# Reviewing a minibinder for a Clostridium scindens carrier domain-containing protein

The starting design is a helical minibinder of 90 residues that lays its third and fourth helices against the target, a carrier domain-containing protein from Clostridium scindens.

Target sequence: MQYTKKEIISIIQNTVREVTKVNVDSDNVNLLNLQLDIHPADFLYIFDELERRLEIPVTEVLKGYDYSIFRVDKLSDAFMEMLECKK

Starting binder: SRREYYLRAAREMIKQAGSPEAEELMEMIEELDEEELEEALDVGEKFRDVMKRRGADEETANRFAGFMLEYAIERLKRKREEREEEEEEQ

The two are predicted to dock like this:
Amino acid sequence: MQYTKKEIISIIQNTVREVTKVNVDSDNVNLLNLQLDIHPADFLYIFDELERRLEIPVTEVLKGYDYSIFRVDKLSDAFMEMLECKK
Amino acid sequence: SRREYYLRAAREMIKQAGSPEAEELMEMIEELDEEELEEALDVGEKFRDVMKRRGADEETANRFAGFMLEYAIERLKRKREEREEEEEEQ
Repeated sequence: MQYTKKEIISIIQNTVREVTKVNVDSDNVNLLNLQLDIHPADFLYIFDELERRLEIPVTEVLKGYDYSIFRVDKLSDAFMEMLECKK
Repeated sequence: SRREYYLRAAREMIKQAGSPEAEELMEMIEELDEEELEEALDVGEKFRDVMKRRGADEETANRFAGFMLEYAIERLKRKREEREEEEEEQ
């Protein structure tokens, strides 16, 4: 697939900023960190937008993962794996 | 009461999620009022419903609903603690 990991991380961070106005500058932060104070309902919009931008079924990406999937670097790895399998 | 209804629904969602922290979460929800329980439950139920509509299997939908319920509970608790700290400083 045509995305690098850095590009996917950027897409995640941009999507979070655009939906929530919260800046996430690190790739090793969990999006559910209480310090970020992201409203829980916004995650529906975040995942919906990521699904549209990456053209992947987010529900399949989340399958088999635990709470740690919300960490930006781990989420990016899961997206990379899904995109490779579509080939 | 409505609070008791919401409390029972939240307990069921925590059980269905299979969270390793279920016992701690069961204790935390006992401290929430009716509005807080309704808010947290609404988040979890919406996540479960959206995931099912998008084709997720039951186990995945229940697990992520539980993650969102847990996050909402912890966030509500933090917001309460912040208010209490501000009141003590005045």

Binder Phe47, Phe64, Met68 and Tyr71 cover a hydrophobic surface that includes target Pro40, Phe43, Leu44, Leu62 and Phe70. Around it, binder Arg54 forms salt bridges with target Asp48 and Glu51, binder Asp57 with target Lys63, and binder Arg75 and Lys79 with target Asp37.

Every structure and binding outcome here is computed, not measured. Each candidate is compared with the template, the best design so far. Mutated residues always belong to the binder, and the partners they touch to the target.

## Candidate 1

Tyrosine goes in place of Phe64, which touches target Leu62, Ile69 and Phe70, and leucine in place of Met68, which touches Leu32, Phe43 and Phe70. Predicted binding improves, and this becomes the template.

Tyr64 keeps its neighbors and adds a hydrogen bond to the backbone of target Leu62, while Leu68 trades Leu32 for Pro40. Adding a polar anchor while retaining hydrophobic cover may explain the gain, though either mutation could be responsible.

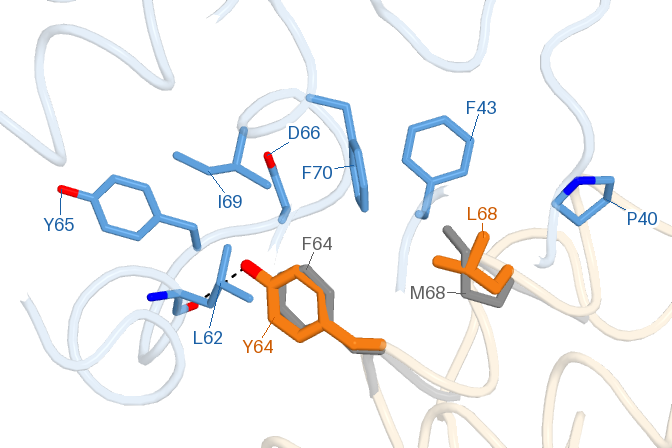
Tyrosine in place of Phe64 and leucine in place of Met68 near target Pro40, Phe43, Leu62 and Phe70, with old side chains gray, new ones orange and target residues blue. Here and below, any dashes link polar atoms that lie close in one sampled model; the discussion ignores those that don't recur across predictions.

## Candidate 2

The binder receives methionine in place of Val43, lysine in place of Tyr71 and tyrosine in place of Arg75. Val43 touches target Pro40, Tyr71 sits among Leu32, Leu34, Ile38 and Pro40, and Arg75 pairs with Asp37. What follows is a large predicted impairment.

Met43 adds target His39. Lys71 finds new backbone hydrogen bonds but leaves Leu34 and Ile38, and Tyr75 cannot form the salt bridge. Those losses probably outweigh the additions.

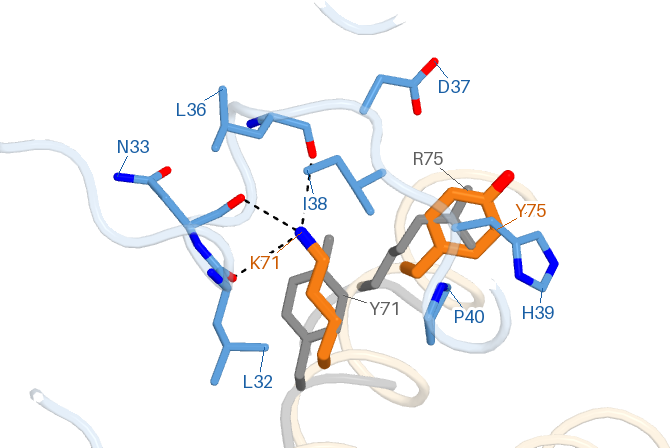
Lysine in place of Tyr71 and tyrosine in place of Arg75, with target Leu32, Asp37, Ile38 and Pro40.

## Candidate 3

This candidate has phenylalanine in place of Met51, which only grazes target Thr59 and Leu62, and lysine in place of Arg54, the partner of Asp48 and Glu51. Its modeled binding is judged better, making it the template.

Phe51 settles against target Phe47, Thr59 and Leu62, and Lys54 preserves both salt bridges. The ring plausibly fills space that methionine leaves loose, although the two mutations are not separated.

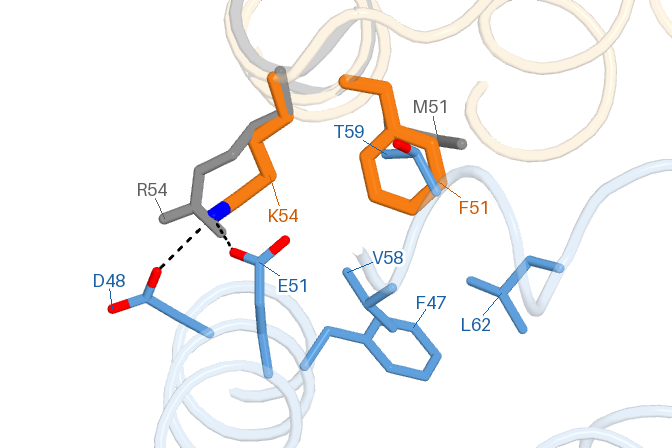
Phenylalanine in place of Met51 and lysine in place of Arg54, with target Phe47, Asp48, Glu51 and Leu62.

## Candidate 4

Lysine goes in place of Tyr64, tryptophan in place of Phe67 and valine in place of Arg75. The old residues touch, respectively, target Leu62, Ile69 and Phe70; Asp66, Tyr67 and Phe70; and Asp37 and its neighbors. Predicted binding is much lower.

Trp67 adds target Tyr65, but Lys64 exchanges its hydrophobic partners for Lys63 and backbone hydrogen bonds, and Val75 retains only Pro40. Uncovering the hydrophobic patch and losing a salt bridge are both likely costs.

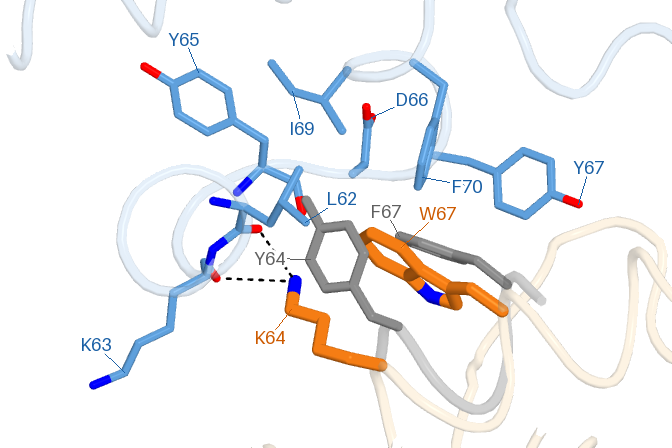
Lysine in place of Tyr64 and tryptophan in place of Phe67, with target Leu62, Tyr67, Ile69 and Phe70.

## Candidate 5

Here glutamate stands in place of Lys54, which pairs with target Asp48 and Glu51, and aspartate in place of Glu70, which rests against Tyr67. Computed affinity drops sharply relative to the template.

Glu54 loses both salt bridges and brings a negative charge close to target Glu51, while Asp70 makes no lasting contact. Repulsion at this acidic patch is the likeliest cause.

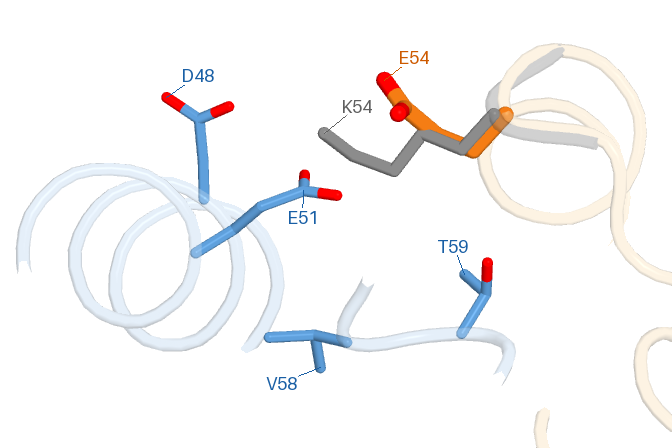
Glutamate in place of Lys54, with target Asp48 and Glu51.

## Candidate 6

The mutations are methionine in place of Phe67, alanine in place of Leu68 and arginine in place of Lys79. Phe67 lies along target Asp66, Tyr67 and Phe70, Leu68 covers Pro40, Phe43 and Phe70, and Lys79 pairs with Asp37. Predicted binding declines steeply.

Met67 still reaches target Tyr67 and Phe70, but neither Ala68 nor Arg79 holds a partner. Alanine probably leaves a hollow in the hydrophobic center, and the missing salt bridge may add to the cost.

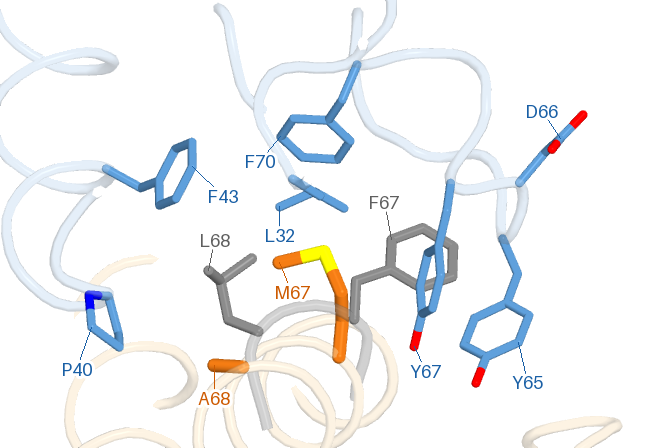
Methionine in place of Phe67 and alanine in place of Leu68, with target Pro40, Phe43, Tyr67 and Phe70.

## Candidate 7

The binder takes valine in place of Ser19, a loop residue without a regular partner, and lysine in place of Arg78, which touches target Leu34 and hydrogen bonds to its backbone. No net effect on binding is predicted, and the template stays.

Val19 also finds no partner. Lys78 keeps the Leu34 contact without the hydrogen bond, suggesting that this bond contributes little.

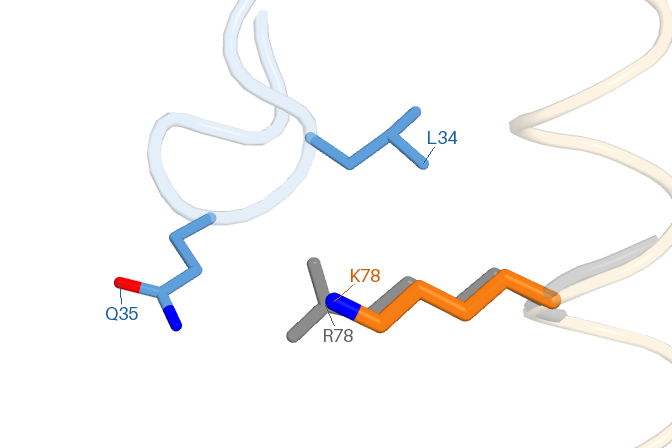
Lysine in place of Arg78, with target Leu34 and Gln35.

## Candidate 8

This candidate carries histidine in place of Phe47, valine in place of Thr60 and asparagine in place of Arg75. Binder Phe47 touches target Phe43, Leu44 and Phe47, Thr60 brushes Thr59 and Lys63, and Arg75 pairs with Asp37. Its modeled binding is judged far worse.

His47 retains only target Leu44, Val60 meets Lys63, and Asn75 loses the salt bridge. Binder Asp57 also parts from target Lys63. The lost charge pairs and a polar ring on a hydrophobic surface may all contribute.

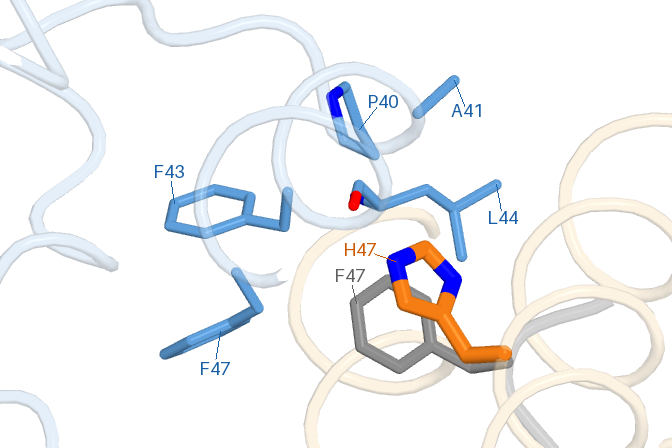
Histidine in place of binder Phe47, with target Phe43, Leu44 and Phe47.

## Candidate 9

Histidine goes in place of Thr60, on the fringe of target Thr59 and Lys63; phenylalanine in place of Glu74, beside Leu34; and lysine in place of Arg75, which meets Leu34, Asp37, His39 and Pro40. Predicted binding is far lower.

His60 hydrogen bonds to the backbone of target Leu62, Phe74 stays beside Leu34, and Lys75 keeps the salt bridge but loses His39. These contacts hardly explain the drop. Disturbance elsewhere might, since binder Phe51 loses target Phe47 and binder Asp57 loses target Lys63.

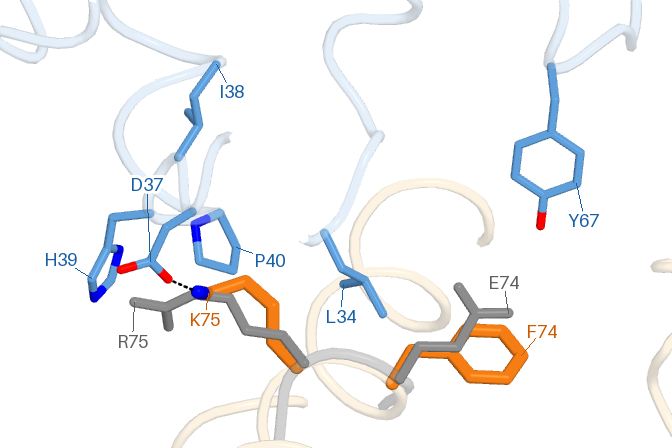
Phenylalanine in place of Glu74 and lysine in place of Arg75, with target Leu34, Asp37 and His39.

## Candidate 10

The changes are tyrosine in place of Leu25, valine in place of Phe47 and alanine in place of Glu74. Leu25, on the second helix, has no regular partner; binder Phe47 touches target Phe43, Leu44 and Phe47; and Glu74 touches Leu34. Computed affinity increases, and this becomes the template.

Tyr25 hydrogen bonds to target Tyr67, Val47 keeps only Leu44, and Ala74 stays against Leu34. Binder Tyr71 also reaches target Phe43, though it does so in several weaker candidates too. The new hydrogen bond may help, but no mutation is isolated.

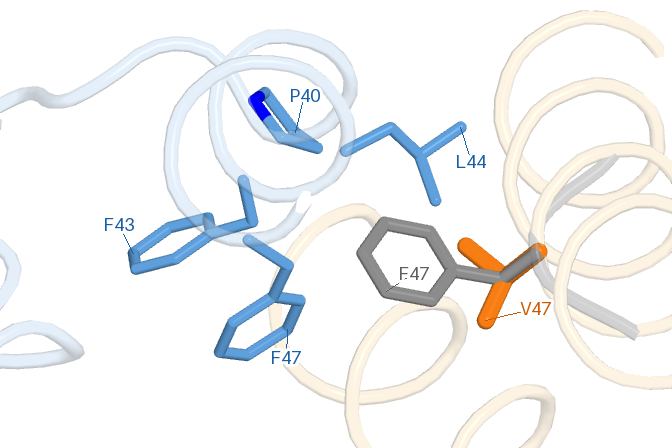
Valine in place of binder Phe47, with target Phe43, Leu44 and Phe47.

## Candidate 11

Aspartate goes in place of Phe51, which covers target Phe47, Thr59 and Leu62, and phenylalanine in place of Tyr64, which hydrogen bonds to the Leu62 backbone. Predicted binding declines heavily.

Asp51 only skims target Thr59. Phe64 loses the hydrogen bond and shifts from Ile69 and Phe70 toward Leu44 and Phe47, apparently into the vacated space. A carboxylate on this hydrophobic patch is probably the larger problem.

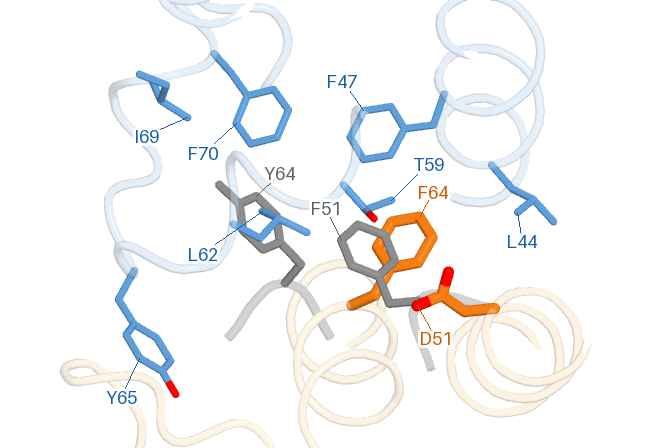
Aspartate in place of Phe51 and phenylalanine in place of Tyr64, with target Phe47, Thr59, Leu62 and Phe70.

## Candidate 12

The binder gets tyrosine in place of Val47, which touches target Leu44, and phenylalanine in place of Tyr71, which hydrogen bonds to the Ile38 backbone. The predicted result is a severe impairment.

Phe71 keeps its hydrophobic neighbors but has no hydroxyl for that bond. Tyr47 adds target Phe43 and backbone hydrogen bonds, while binder Phe67 loses target Phe70. The missing anchor could be responsible, as could the burial of a bulky, polar-tipped ring at 47.

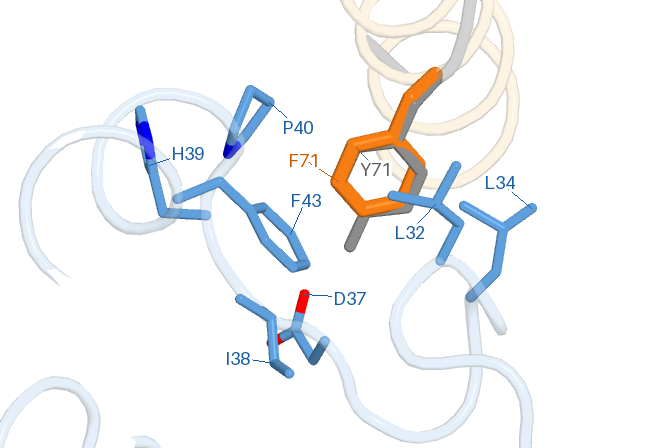
Phenylalanine in place of Tyr71, with target Leu32, Leu34, Ile38 and Pro40.

## Candidate 13

This candidate puts arginine in place of Lys54, the partner of target Asp48, Glu51 and Thr59, and methionine in place of Phe67, which touches Asp66, Tyr67 and Phe70. Its modeled binding is judged about equivalent, leaving the template unchanged.

Arg54 keeps both salt bridges but gives up target Thr59, and Met67 gives up Phe70. Either positive side chain seems to serve at 54, and 67 appears not to need a ring. This points toward Phe51 in candidate 3, and away from Met67 in candidate 6.

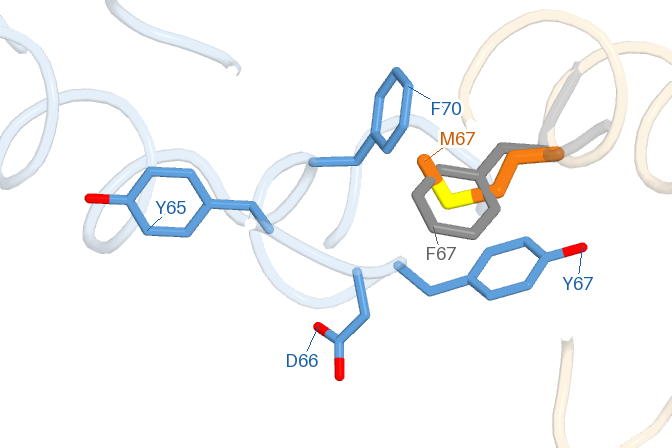
Methionine in place of Phe67, with target Asp66, Tyr67 and Phe70.

## Candidate 14

Leucine goes in place of both Ala10, which has no regular partner, and Lys46, which grazes target Leu44, with lysine in place of Arg63, which grazes Tyr65. Predicted binding is essentially steady, and the template stands.

Leu10 remains unengaged, Leu46 rests on target Leu44, and binder Lys63 hydrogen bonds to the backbone of target Tyr65. These contacts may be too peripheral to matter.

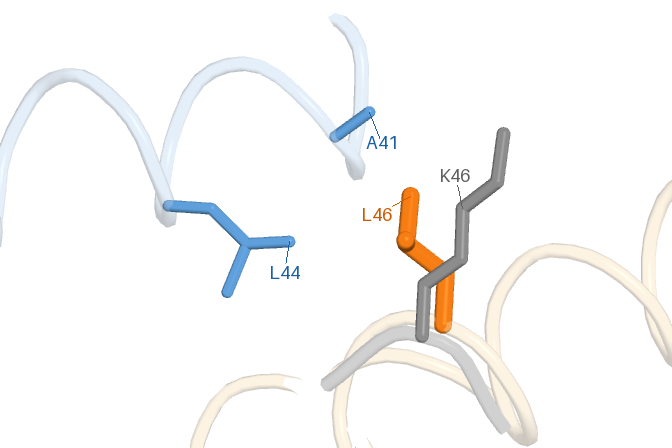
Leucine in place of Lys46, with target Ala41 and Leu44.

## Candidate 15

Here alanine stands in place of Lys54, which pairs with target Asp48 and Glu51, and arginine in place of Ala72, which sits against Pro40. Computed affinity falls far below the template's.

The complex cannot be modeled reliably, so new contacts are unknown. Alanine cannot form salt bridges, and arginine may be too large for the space beside target Pro40.

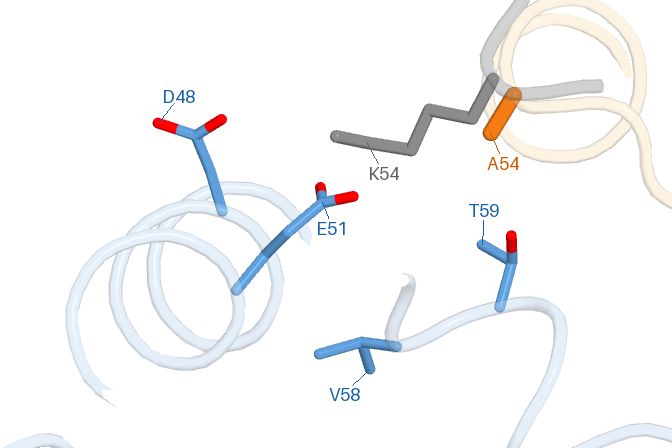
Alanine in place of Lys54, with target Asp48 and Glu51.

## Candidate 16

The mutations are isoleucine in place of Val47, valine in place of Phe67 and arginine in place of Tyr71. Val47 touches target Leu44, Phe67 touches Asp66, Tyr67 and Phe70, and Tyr71 occupies the site between Leu32, Ile38 and Phe43. Predicted binding declines.

Ile47 keeps target Leu44, but Val67 retains only Tyr67. Arg71 hydrogen bonds to the Leu32 backbone while leaving Ile38 and Phe43, and binder Lys79 loses target Asp37. Thinner hydrophobic cover is a plausible cause.

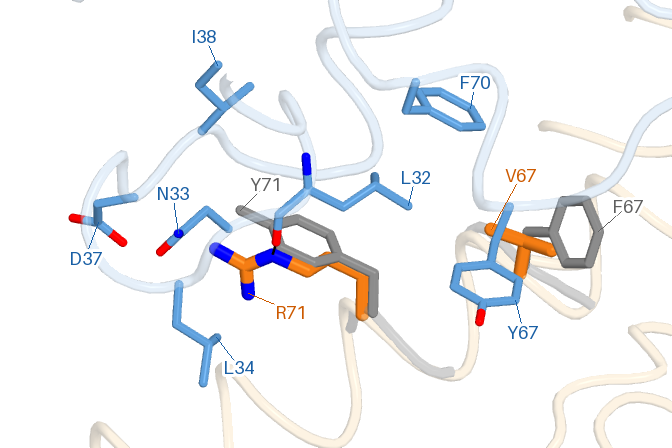
Valine in place of Phe67 and arginine in place of Tyr71, with target Leu32, Ile38, Tyr67 and Phe70.

## Candidate 17

The binder receives leucine in place of Ala56, beside target Thr59; proline in place of Glu70, which brushes Tyr67; and phenylalanine in place of Tyr71, which hydrogen bonds to the Ile38 backbone. A large impairment is predicted.

No trustworthy arrangement of the complex emerges. Proline may disrupt the binder's fourth helix, which carries much of the interface, though the missing hydroxyl or the bulkier Leu56 could also contribute.

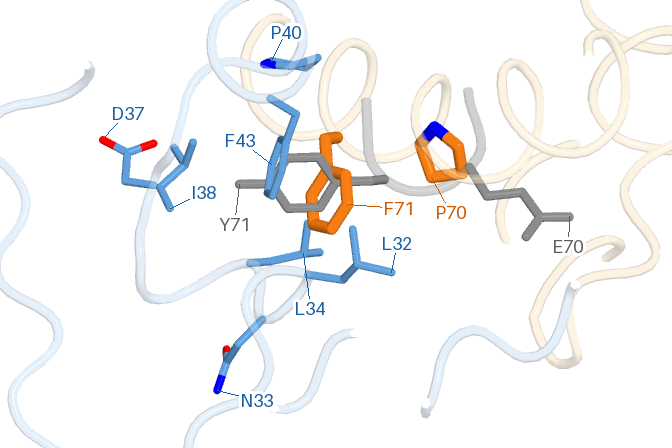
Proline in place of Glu70 and phenylalanine in place of Tyr71, with target Leu32, Leu34, Ile38 and Pro40.

## Candidate 18

This candidate has isoleucine in place of Tyr71, which touches target Leu32, Leu34, Ile38, Pro40 and Phe43, and tyrosine in place of Arg75, which pairs with Asp37. Its modeled binding is judged worse.

Ile71 reaches only target Leu32 and Pro40, without the backbone hydrogen bond. Tyr75 keeps His39 and Pro40 but forfeits the salt bridge. Hydrophobic contact alone seems insufficient here.

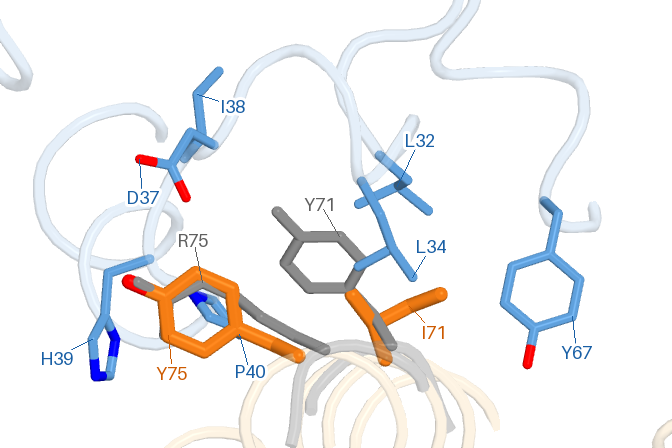
Isoleucine in place of Tyr71 and tyrosine in place of Arg75, with target Leu34, Asp37, Ile38 and Pro40.

## The best design

Candidate 10, which also carries the mutations of candidates 1 and 3, is the best overall. It is predicted to bind far better than the starting design, and its interface is modeled with confidence.

Final binder: SRREYYLRAAREMIKQAGSPEAEEYMEMIEELDEEELEEALDVGEKVRDVFKRKGADEETANRYAGFLLEYAIARLKRKREEREEEEEEQ

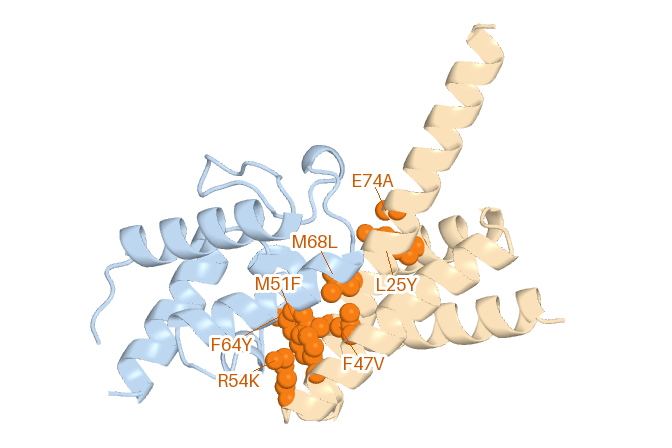
The whole final complex, with the target pale blue, the binder pale orange and side chains that differ from the start as orange spheres.

## What this target wants

The predictions favor a hydrophobic center: binder Phe51 against target Phe47 and Leu62, binder Leu68 against target Phe43 and Phe70, and binder Val47 against target Leu44. They favor tyrosine at binder positions 64 and 71, where the rings cover hydrophobic residues and the side chains can anchor to the backbone of target Leu62 and Ile38. Binder Tyr25 offers a further hydrogen bond to target Tyr67.

At the edges, they favor lysine or arginine at binder position 54, facing target Asp48 and Glu51, along with binder Arg75 and Lys79 facing target Asp37 and binder Asp57 facing target Lys63. Binder positions 46, 63 and 78 appear tolerant, and 67 accepts methionine.

They disfavor replacing binder Tyr71 or Arg75, and introducing an acid at binder position 51 or 54, lysine at 64, alanine at 68, proline in the fourth helix and possibly bulk at 72. Because every candidate combines mutations, each of these preferences is an inference.